# Mutating a nanobody against dephospho-CoA kinase

The target is a Flavobacteriaceae dephospho-CoA kinase, the enzyme that completes coenzyme A synthesis.

Target sequence: MKKPLVVGITGGIGSGKTTVVEIFKKLNVPVYIADKKAKSLMQNDSNLIKRIKKSFGDQSYDINGNLNSTYLSNIVFNDSKKLASLNSIVHPAVRKDFQSWLSQQRAKYILYESALIFEHEQQDKFDCIILVTAPREVRIKRVQKRDNCSANDVIKRIDNQMDEKIKIKKADIIIENIKYKELSQKISSINYKILTKLY

Starting nanobody, numbered sequentially: QVQLVESGGGLVQAGGSLRLSCAASGSDISVMTSGWYRQAPGKQRELVAAIHINGSTKYADSVKGRFTISRDNAKNTVYLQMNSLKPGDTAVYYCNLQGSLYGLSVDYWGQGTQVTVSS

Predicted starting complex, target first:
């Protein structure tokens, strides 16, 4: 049986990537949410927890066994060698989990959802990359409503992400998420293009 | 323990140039997005320029073509070259480092350096 195509899907904060992913799911496209899975493995995979504790200390987890995000953040962003060490532990675990998940899929393609595909120069991992976009003002309003925060807080978060214009040049397929009414039809058309390799 | 120290600000005539530096200690700029923000009196803080871990850059429309962000990872220092300065560029300029990965995050700020552009 031929392996499914691996289609990356990404988008900046407030682009509505989750809504797009849910519509693909309704079309029976399998979805792997990489950032969620990485976090879940760090919290719950006993082997990964042991390796993190060995490399960064037992303080990596609190008394309740939850990941101590503040402790790890201050270690890995303060030293590139420490970040490389964490990546050397986490990346193989995610890759193994993804390959196991992928081996169970019978679809012609799957979606691999990751927030930082372009920021981490991961383009070569994918047969195709979908970028979800939205106008800046739409993104700001969506995040304000979702997170109950000020426009300035959202603007800071958007402004620290890689420029959407640069991502547009690198993506294979663009989904502009402005009007919900048209989104389902756009995604159905894109699904057809991927299944027939006409993108 | 993380400290961001801005330098290179001052008073300059319109049309002049300044080079801002942000020396980071206790952090590693090579794994973070580095940025310059500014805040003029009575205005909100705004992004001026950012340079991402992969080297790509982003600029506010008001400074494109005049300002250049750069970094020297070996010196753990971020720079902002400011050319063709205008009185409207007068502000306190802040250095920022942000990192995000696997749900981990940091957000570090400097104390700011004043840039004053006289007509």
């Amino acid at each position: 049986m031929k392996k499914p195509l691996v289609v990356g899907i990404t988008g900046g904060i407030g682009s509505g990537k989750t809504t797009v992913v849910e519509i693909f799911k309704k079309l029976n496209v399998p979805v792997y949410i990489a950032d969620k899975k990485a976090k879940s493995l760090m919290q719950n995979d006993s082997n990964l927890i042991k390796r993190i504790k060995k490399s960064f200390g037992d303080q990596s987890y609190d008394i309740n066994g939850n990941l101590n995000s503040t402790y790890l953040s201050n270690i890995v962003f303060n030293d590139s060698k420490k970040l490389a060490s964490l990546n050397s532990i986490v990346h193989p675990a995610v890759r193994k989990d993804f390959q196991s998940w992928l081996s169970q899929q019978r679809a012609k393609y799957i979606l691999y959802e990751s927030a930082l595909i372009f920021e981490h120069e991961q383009q070569d991992k994918f047969d195709c990359i979908i970028l979800v976009t939205a106008p800046r003002e739409v993104r700001i309003k969506r995040v304000q409503k979702r997170d109950n925060c000020s426009a300035n807080d959202v603007i800071k978060r958007i402004d620290n992400q890689m420029d959407e214009k640069i991502k547009i040049k690198k993506a294979d397929i663009i989904i502009e998420n402005i009007k919900y009414k048209e989104l389902s039809q756009k995604i159905s058309s894109i699904n057809y293009k991927i299944l027939t390799k006409l993108y | 323990q993380v400290q961001l120290v801005e330098s290179g600000g001052g008073l300059v005539q319109a049309g002049g140039s300044l080079r801002l530096s942000c020396a980071a200690s206790g952090s590693d700029i090579s794994v973070m997005t580095s940025g310059w923000y500014r805040q003029a009196p009575g205005k909100q803080r705004e992004l001026v320029a950012a340079i991402h871990i992969n080297g790509s850059t982003k600029y506010a429309d008001s400074v494109k073509g005049r300002f250049t962000i750069s970094r020297d990872n070996a010196k753990n220092t971020v720079y902002l070259q400011m050319n063709s300065l205008k009185p409207g560029d007068t502000a306190v300029y802040y250095c920022n480092l942000q990192g995000s990965l696997y749900g981990l995050s940091v957000d570090y700020w400097g104390q700011g350096t004043q840039v004053t552009v006289s007509s």

The site is mostly helical, spanning target A38 to M42, S69 to H91 and N152 to M162, plus a loop around E119. Every structure and binding effect here is a model's prediction, not a measurement. Each design is compared with the template, the best sequence so far. Mutations always name binder residues.

## S100P+S105T+Y108H

Q: In CDR3, S100 grazes target F77 and L116, the S105 backbone hydrogen-bonds to target S73, and Y108 bonds to target N74 and N78. True or false: S100P+S105T+Y108H changes predicted binding very little.

A: False; predicted binding deteriorates sharply. No reliable pose emerges. Proline restricts the backbone and may distort CDR3, but the mutations cannot be judged separately.

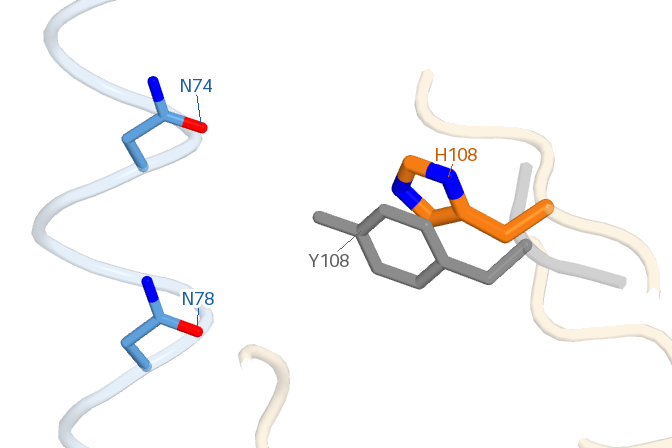
Y108H beside target N74 and N78, with the old side chain gray, the new one orange and the target blue. Each close-up shows one of several predicted models, with close polar atoms joined by dashes; the text counts only contacts that most of the models share.

## S27N+T33H+G99Y+Y102F

Q: Binder S27, T33 and G99 make only marginal contact. CDR3's Y102 nestles among target A38, M42, L86, V90 and H91, hydrogen-bonding to N87 and H91. Estimate whether S27N+T33H+G99Y+Y102F improves, impairs or maintains binding.

A: It likely impairs binding greatly, leaving no credible pose. Phenylalanine lacks tyrosine's hydrogen-bonding hydroxyl, and a ring at 99 may crowd the loop.

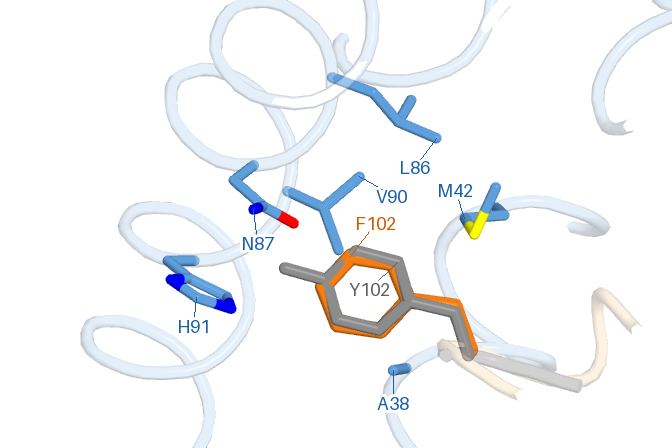
Y102F among target A38, M42, L86, N87, V90 and H91.

## D28L+T33L+I53R+L101M

Q: CDR1's D28 hydrogen-bonds to target F77 and S80. Binder T33 brushes target N160, I53 brushes E119 and H120, and L101 rests on L83. Assume D28L+T33L+I53R+L101M is introduced. Is binding predicted to drop?

A: Yes, it is predicted to drop. Binder L33 meets target N160, R53 bonds to H120, and M101 reaches F77 as well as L83. L28 merely leans on target S80, so its lost hydrogen bonds may outweigh these gains.

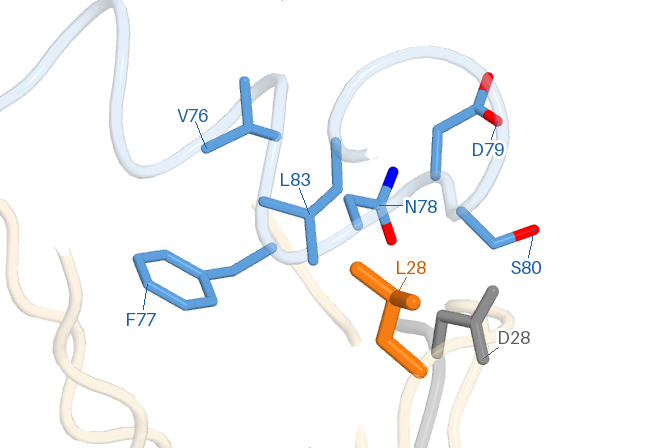
D28L near target F77, N78, D79 and S80.

## A50H+Y102F+L104P

Q: Binder A50 skims target D159, Y102 occupies its pocket, and L104 lies against target S69, L72 and S73. Will the target be bound less tightly after A50H+Y102F+L104P?

A: Yes, far less tightly, the model predicts, and it cannot place the binder reliably. Losing the hydroxyl and stiffening CDR3 with proline are both plausible causes.

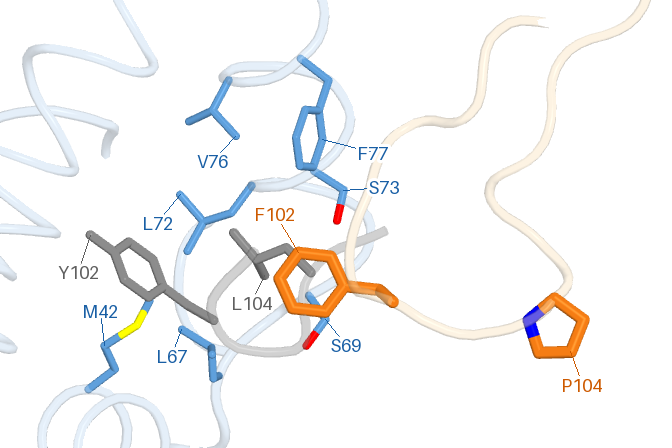
Y102F+L104P overlaid on the template's pose, near target M42, S69, L72 and S73.

## D28L+H52R+L104I

Q: Binder D28 bonds to target S80, and L104 touches L72. CDR2's H52 contacts target Q161 and M162, bonding to the Q161 backbone. What would you expect from D28L+H52R+L104I?

A: Expect much weaker binding, probably; no convincing complex forms. D28L keeps a pose in its earlier combination, so the long arginine or differently branched isoleucine may add to the damage.

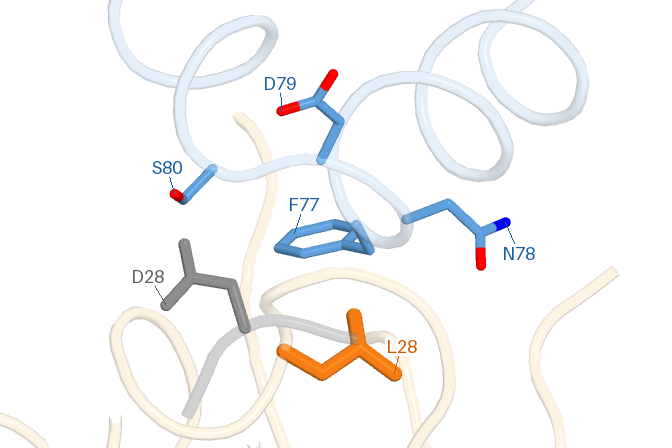
D28L alongside target F77, N78, D79 and S80.

## S27V+Y102N+S105A+Y108M

Q: Binder S27 grazes target F77 and N78, while Y102, S105 and Y108 bond to target N87, S73 and N74 respectively. Does S27V+Y102N+S105A+Y108M bind less well than the template?

A: Yes, far less well by prediction, with no dependable pose. Asparagine is polar but probably too short to replace tyrosine in a largely hydrophobic pocket.

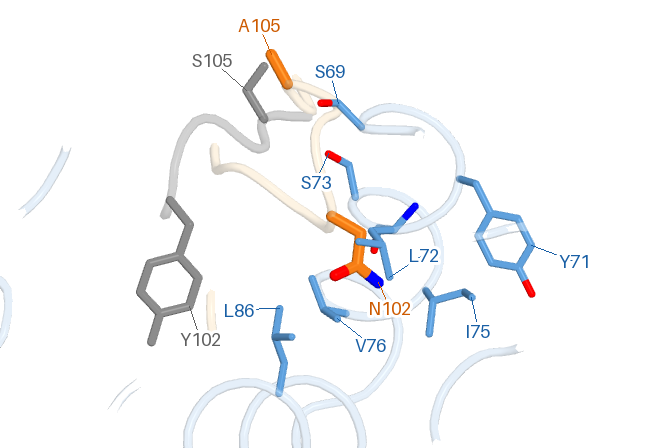
Y102N+S105A overlaid on the template's pose, near target S69, L72, S73 and L86.

## S27Y+S30N+H52L

Q: CDR1's S27 and S30 sit at the interface's fringe, and H52 bonds to the target Q161 backbone. True or false: S27Y+S30N+H52L changes predicted binding very little.

A: False; predicted binding deteriorates. Binder Y27 stays marginal and N30 finds no stable partner. L52 still touches target Q161 and M162 but cannot supply histidine's hydrogen bond. That may be the cost, although binder K58 now bonds to the same backbone.

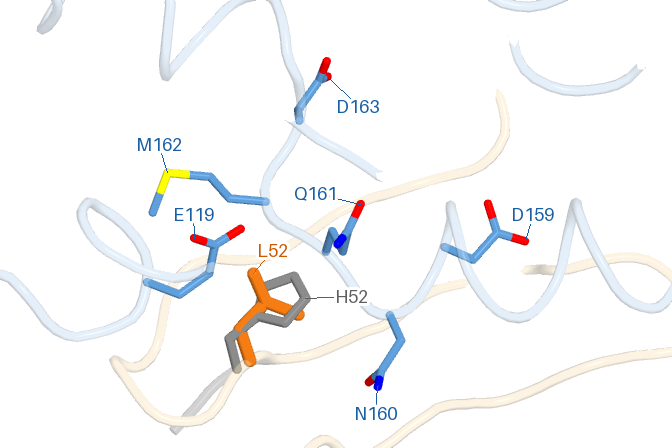
H52L beside target Q161 and M162.

## G26Y+S56W+G99A+S100E

Q: The binder's G26 backbone bonds to target N78. CDR2's S56 skims target M162 and I166, while G99 and S100 skim F77. Estimate whether G26Y+S56W+G99A+S100E improves, impairs or maintains binding.

A: It likely improves binding, and becomes the template. Binder W56 spreads over target E119, Q161 and M162, A99 meets F77, and L101 shifts from L83 to F77. Y26 loses the backbone bond, and E100 stays peripheral. Filling loosely occupied space with nonpolar surface probably helps, though no mutation is tested alone.

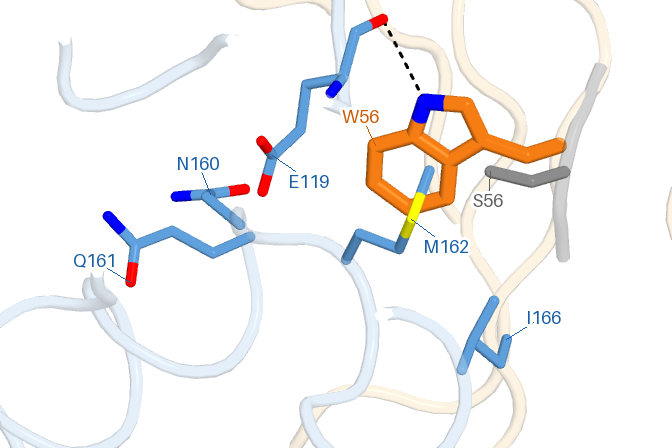
S56W near target E119, Q161, M162 and I166.

## D28W+N54Y+Y102F+Y108F

Q: Binder D28 bonds to target S80, N54 to the E119 backbone, Y102 to N87 and H91, and Y108 to N74. Assume D28W+N54Y+Y102F+Y108F is introduced. Is binding predicted to drop?

A: Yes, it is predicted to drop steeply, and the pose becomes unreliable. Each mutation removes or displaces a hydrogen-bonding group, which aromatic surface apparently cannot make up for.

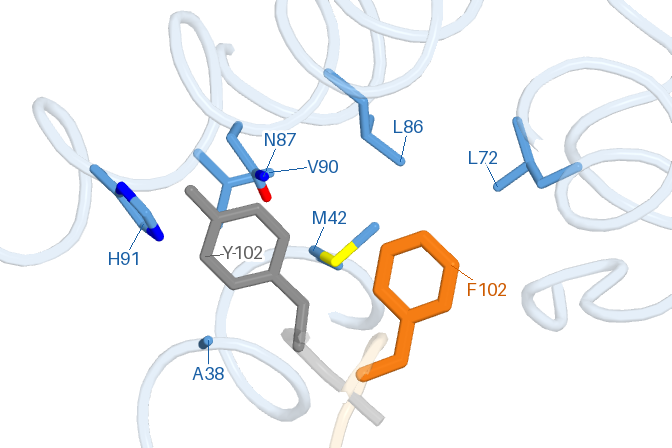
Y102F among target M42, L86, N87, V90 and H91.

## Y26H+L101I+Y108A

Q: Binder Y26 grazes target N78, L101 rests on F77, and Y108 bonds to N74. Will the target be bound less tightly after Y26H+L101I+Y108A?

A: No, more tightly, the model predicts, and this becomes the template. H26 stays marginal, I101 keeps target F77, and A108 has no steady contact, so the Y108 bond appears dispensable. The backbones of binder S27 and D28 gain bonds to target N78 and F77, suggesting that CDR1 settles better.

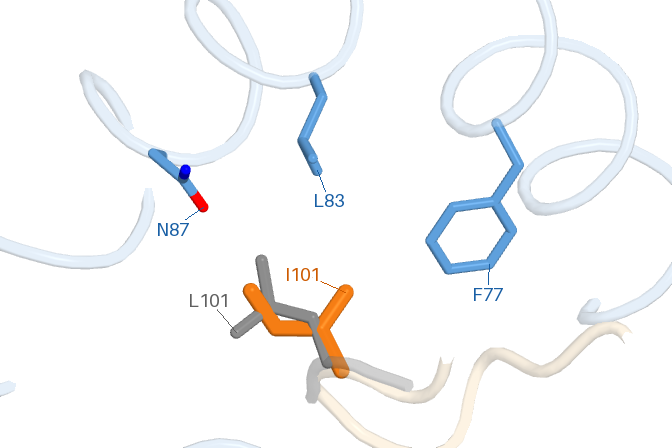
L101I near target F77, L83 and N87.

## E100D+L104F+S105N

Q: Binder E100 brushes target F77, L104 touches S69, L72 and F77, and the S105 backbone bonds to S73. What would you expect from E100D+L104F+S105N?

A: Expect weaker binding, probably. Binder F104 additionally reaches target M42, L67 and S73, but D100 loses contact and N105 loses the backbone bond. The larger ring may nudge CDR3 out of position.

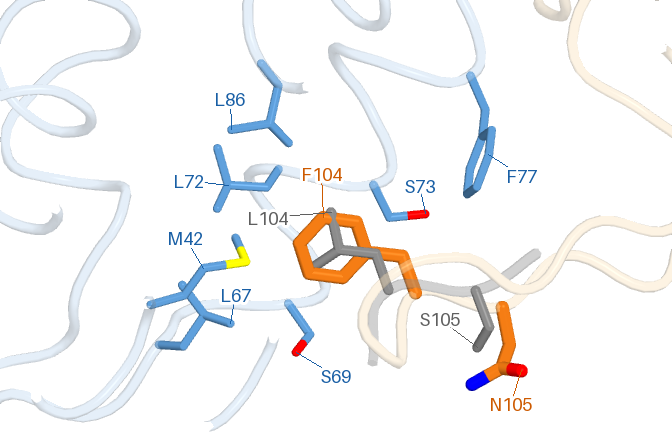
L104F+S105N near target M42, L67, L72, S73 and F77.

## V31Q+N54S+W56F+Y102G

Q: CDR1's V31 sits against target F77, S80 and L83. Binder N54 bonds to target E119, W56 covers Q161 and M162, and Y102 fills its pocket. Does V31Q+N54S+W56F+Y102G bind less well than the template?

A: Yes, far less well by prediction; no trustworthy pose remains. Glycine would empty the pocket, and glutamine puts a polar group against a mostly hydrophobic patch.

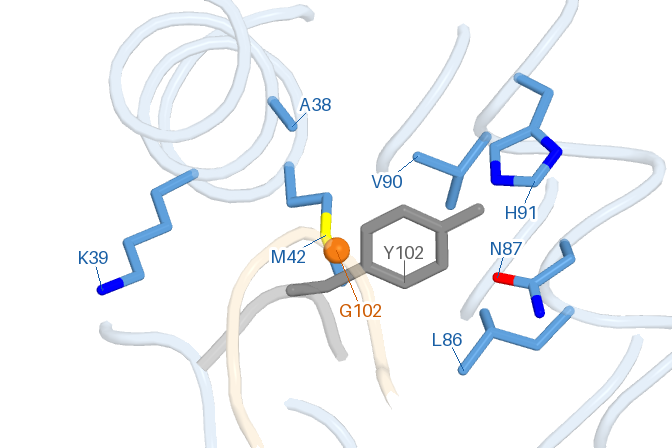
Y102G among target A38, M42, L86, N87, V90 and H91.

## S27V+S30N+L104F+D107S

Q: The binder's S27 backbone bonds to target N78, S30 skims S80, L104 touches L72, and D107 forms a salt bridge with K156. True or false: S27V+S30N+L104F+D107S changes predicted binding very little.

A: False; predicted binding deteriorates sharply. Binder V27 adds contact with target F77, N30 stays marginal, and F104 again reaches M42 and L67. However, neutral S107 loses the salt bridge, a likely cost. The bond from binder S105 to target S73 also disappears, again suggesting that F104 disturbs the loop.

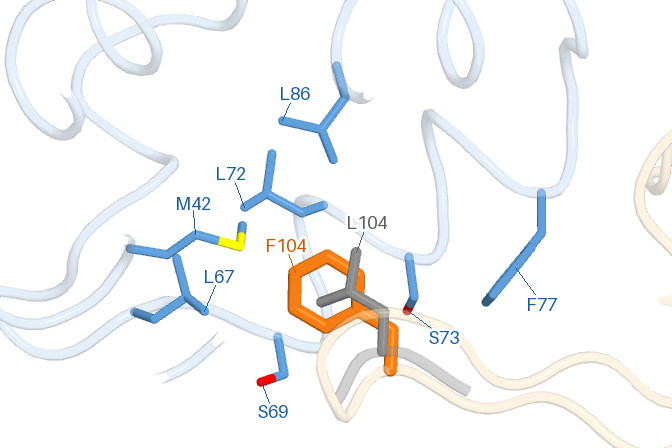
L104F near target M42, L67, S69, L72 and F77.

## H26G+W56S+I101L+A108Y

Q: Binder H26 grazes target N78, W56 covers E119, Q161 and M162, I101 touches F77, and A108 has no steady partner. Estimate whether H26G+W56S+I101L+A108Y, which restores four starting residues, improves, impairs or maintains binding.

A: It likely impairs binding. Binder G26 and Y108 regain bonds to target N78 and N74, and L101 keeps F77. But S56 only skims target M162, and binder S27 loses its backbone bond. Tryptophan's lost surface plausibly contributes.

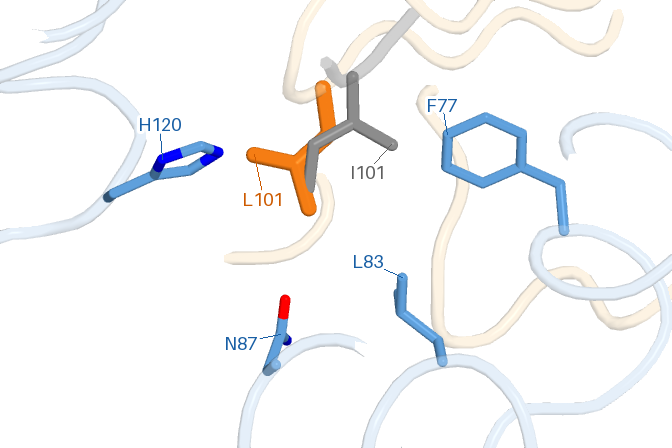
I101L near target F77, L83 and N87.

## Y102I+V106H+D107Q

Q: Binder Y102 fills its pocket, V106 rests on target F77, and D107 pairs with K156. Assume Y102I+V106H+D107Q is introduced. Is binding predicted to drop?

A: Yes, it is predicted to drop steeply, and the pose shifts. Binder I102 moves to target S69, L72 and S73, H106 bonds to S73 and N74, and Q107 loses the salt bridge. Binder S27 and D28 lose their backbone bonds. The new contacts apparently cannot replace these anchors.

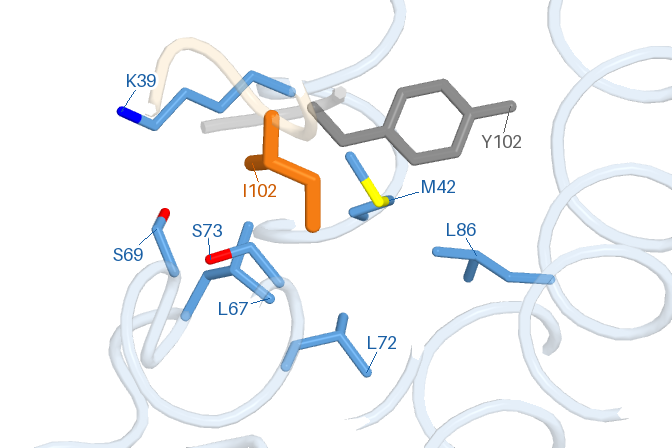
Y102I near target M42, S69, L72, S73 and L86.

## What the target wants

The best design differs from the start by G26H+S56W+G99A+S100E+L101I+Y108A. It is predicted to bind better, with a moderately confident interface.

Final sequence: QVQLVESGGGLVQAGGSLRLSCAASHSDISVMTSGWYRQAPGKQRELVAAIHINGWTKYADSVKGRFTISRDNAKNTVYLQMNSLKPGDTAVYYCNLQAEIYGLSVDAWGQGTQVTVSS

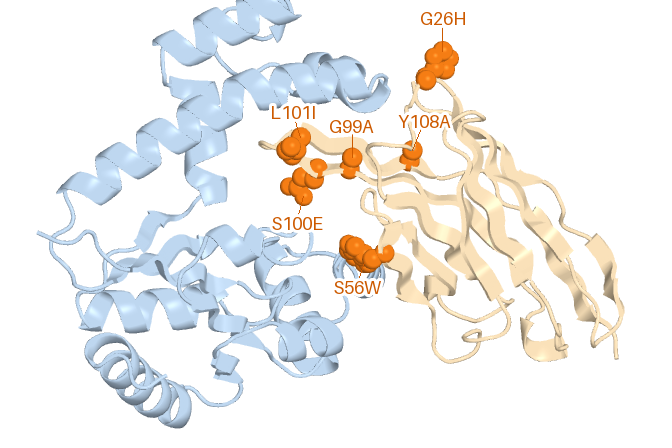
The final complex, with the target pale blue, the binder pale orange and mutated side chains as orange spheres.

The predictions favor tyrosine at binder 102, with its ring in the hydrophobic pocket and hydrogen bonds to target N87 and H91. Every design replacing it fares far worse, though always alongside other mutations. They also favor nonpolar binder residues around target F77 (V31, M32, A99, I101, L104 and V106) and a broad ring at binder 56 over target Q161 and M162.

Polar contacts complete the modelled interface: binder D28 with target S80, N54 with E119, K58 with D159, and D107 with K156, plus backbone bonds from binder 27, 28 and 105. Binder 26 and 108 appear more forgiving.

The predictions discourage neutralizing binder D28 or D107, replacing H52 or L104, and putting proline in CDR3. Extra contacts tend not to pay when established hydrogen bonds or salt bridges at these anchors are lost.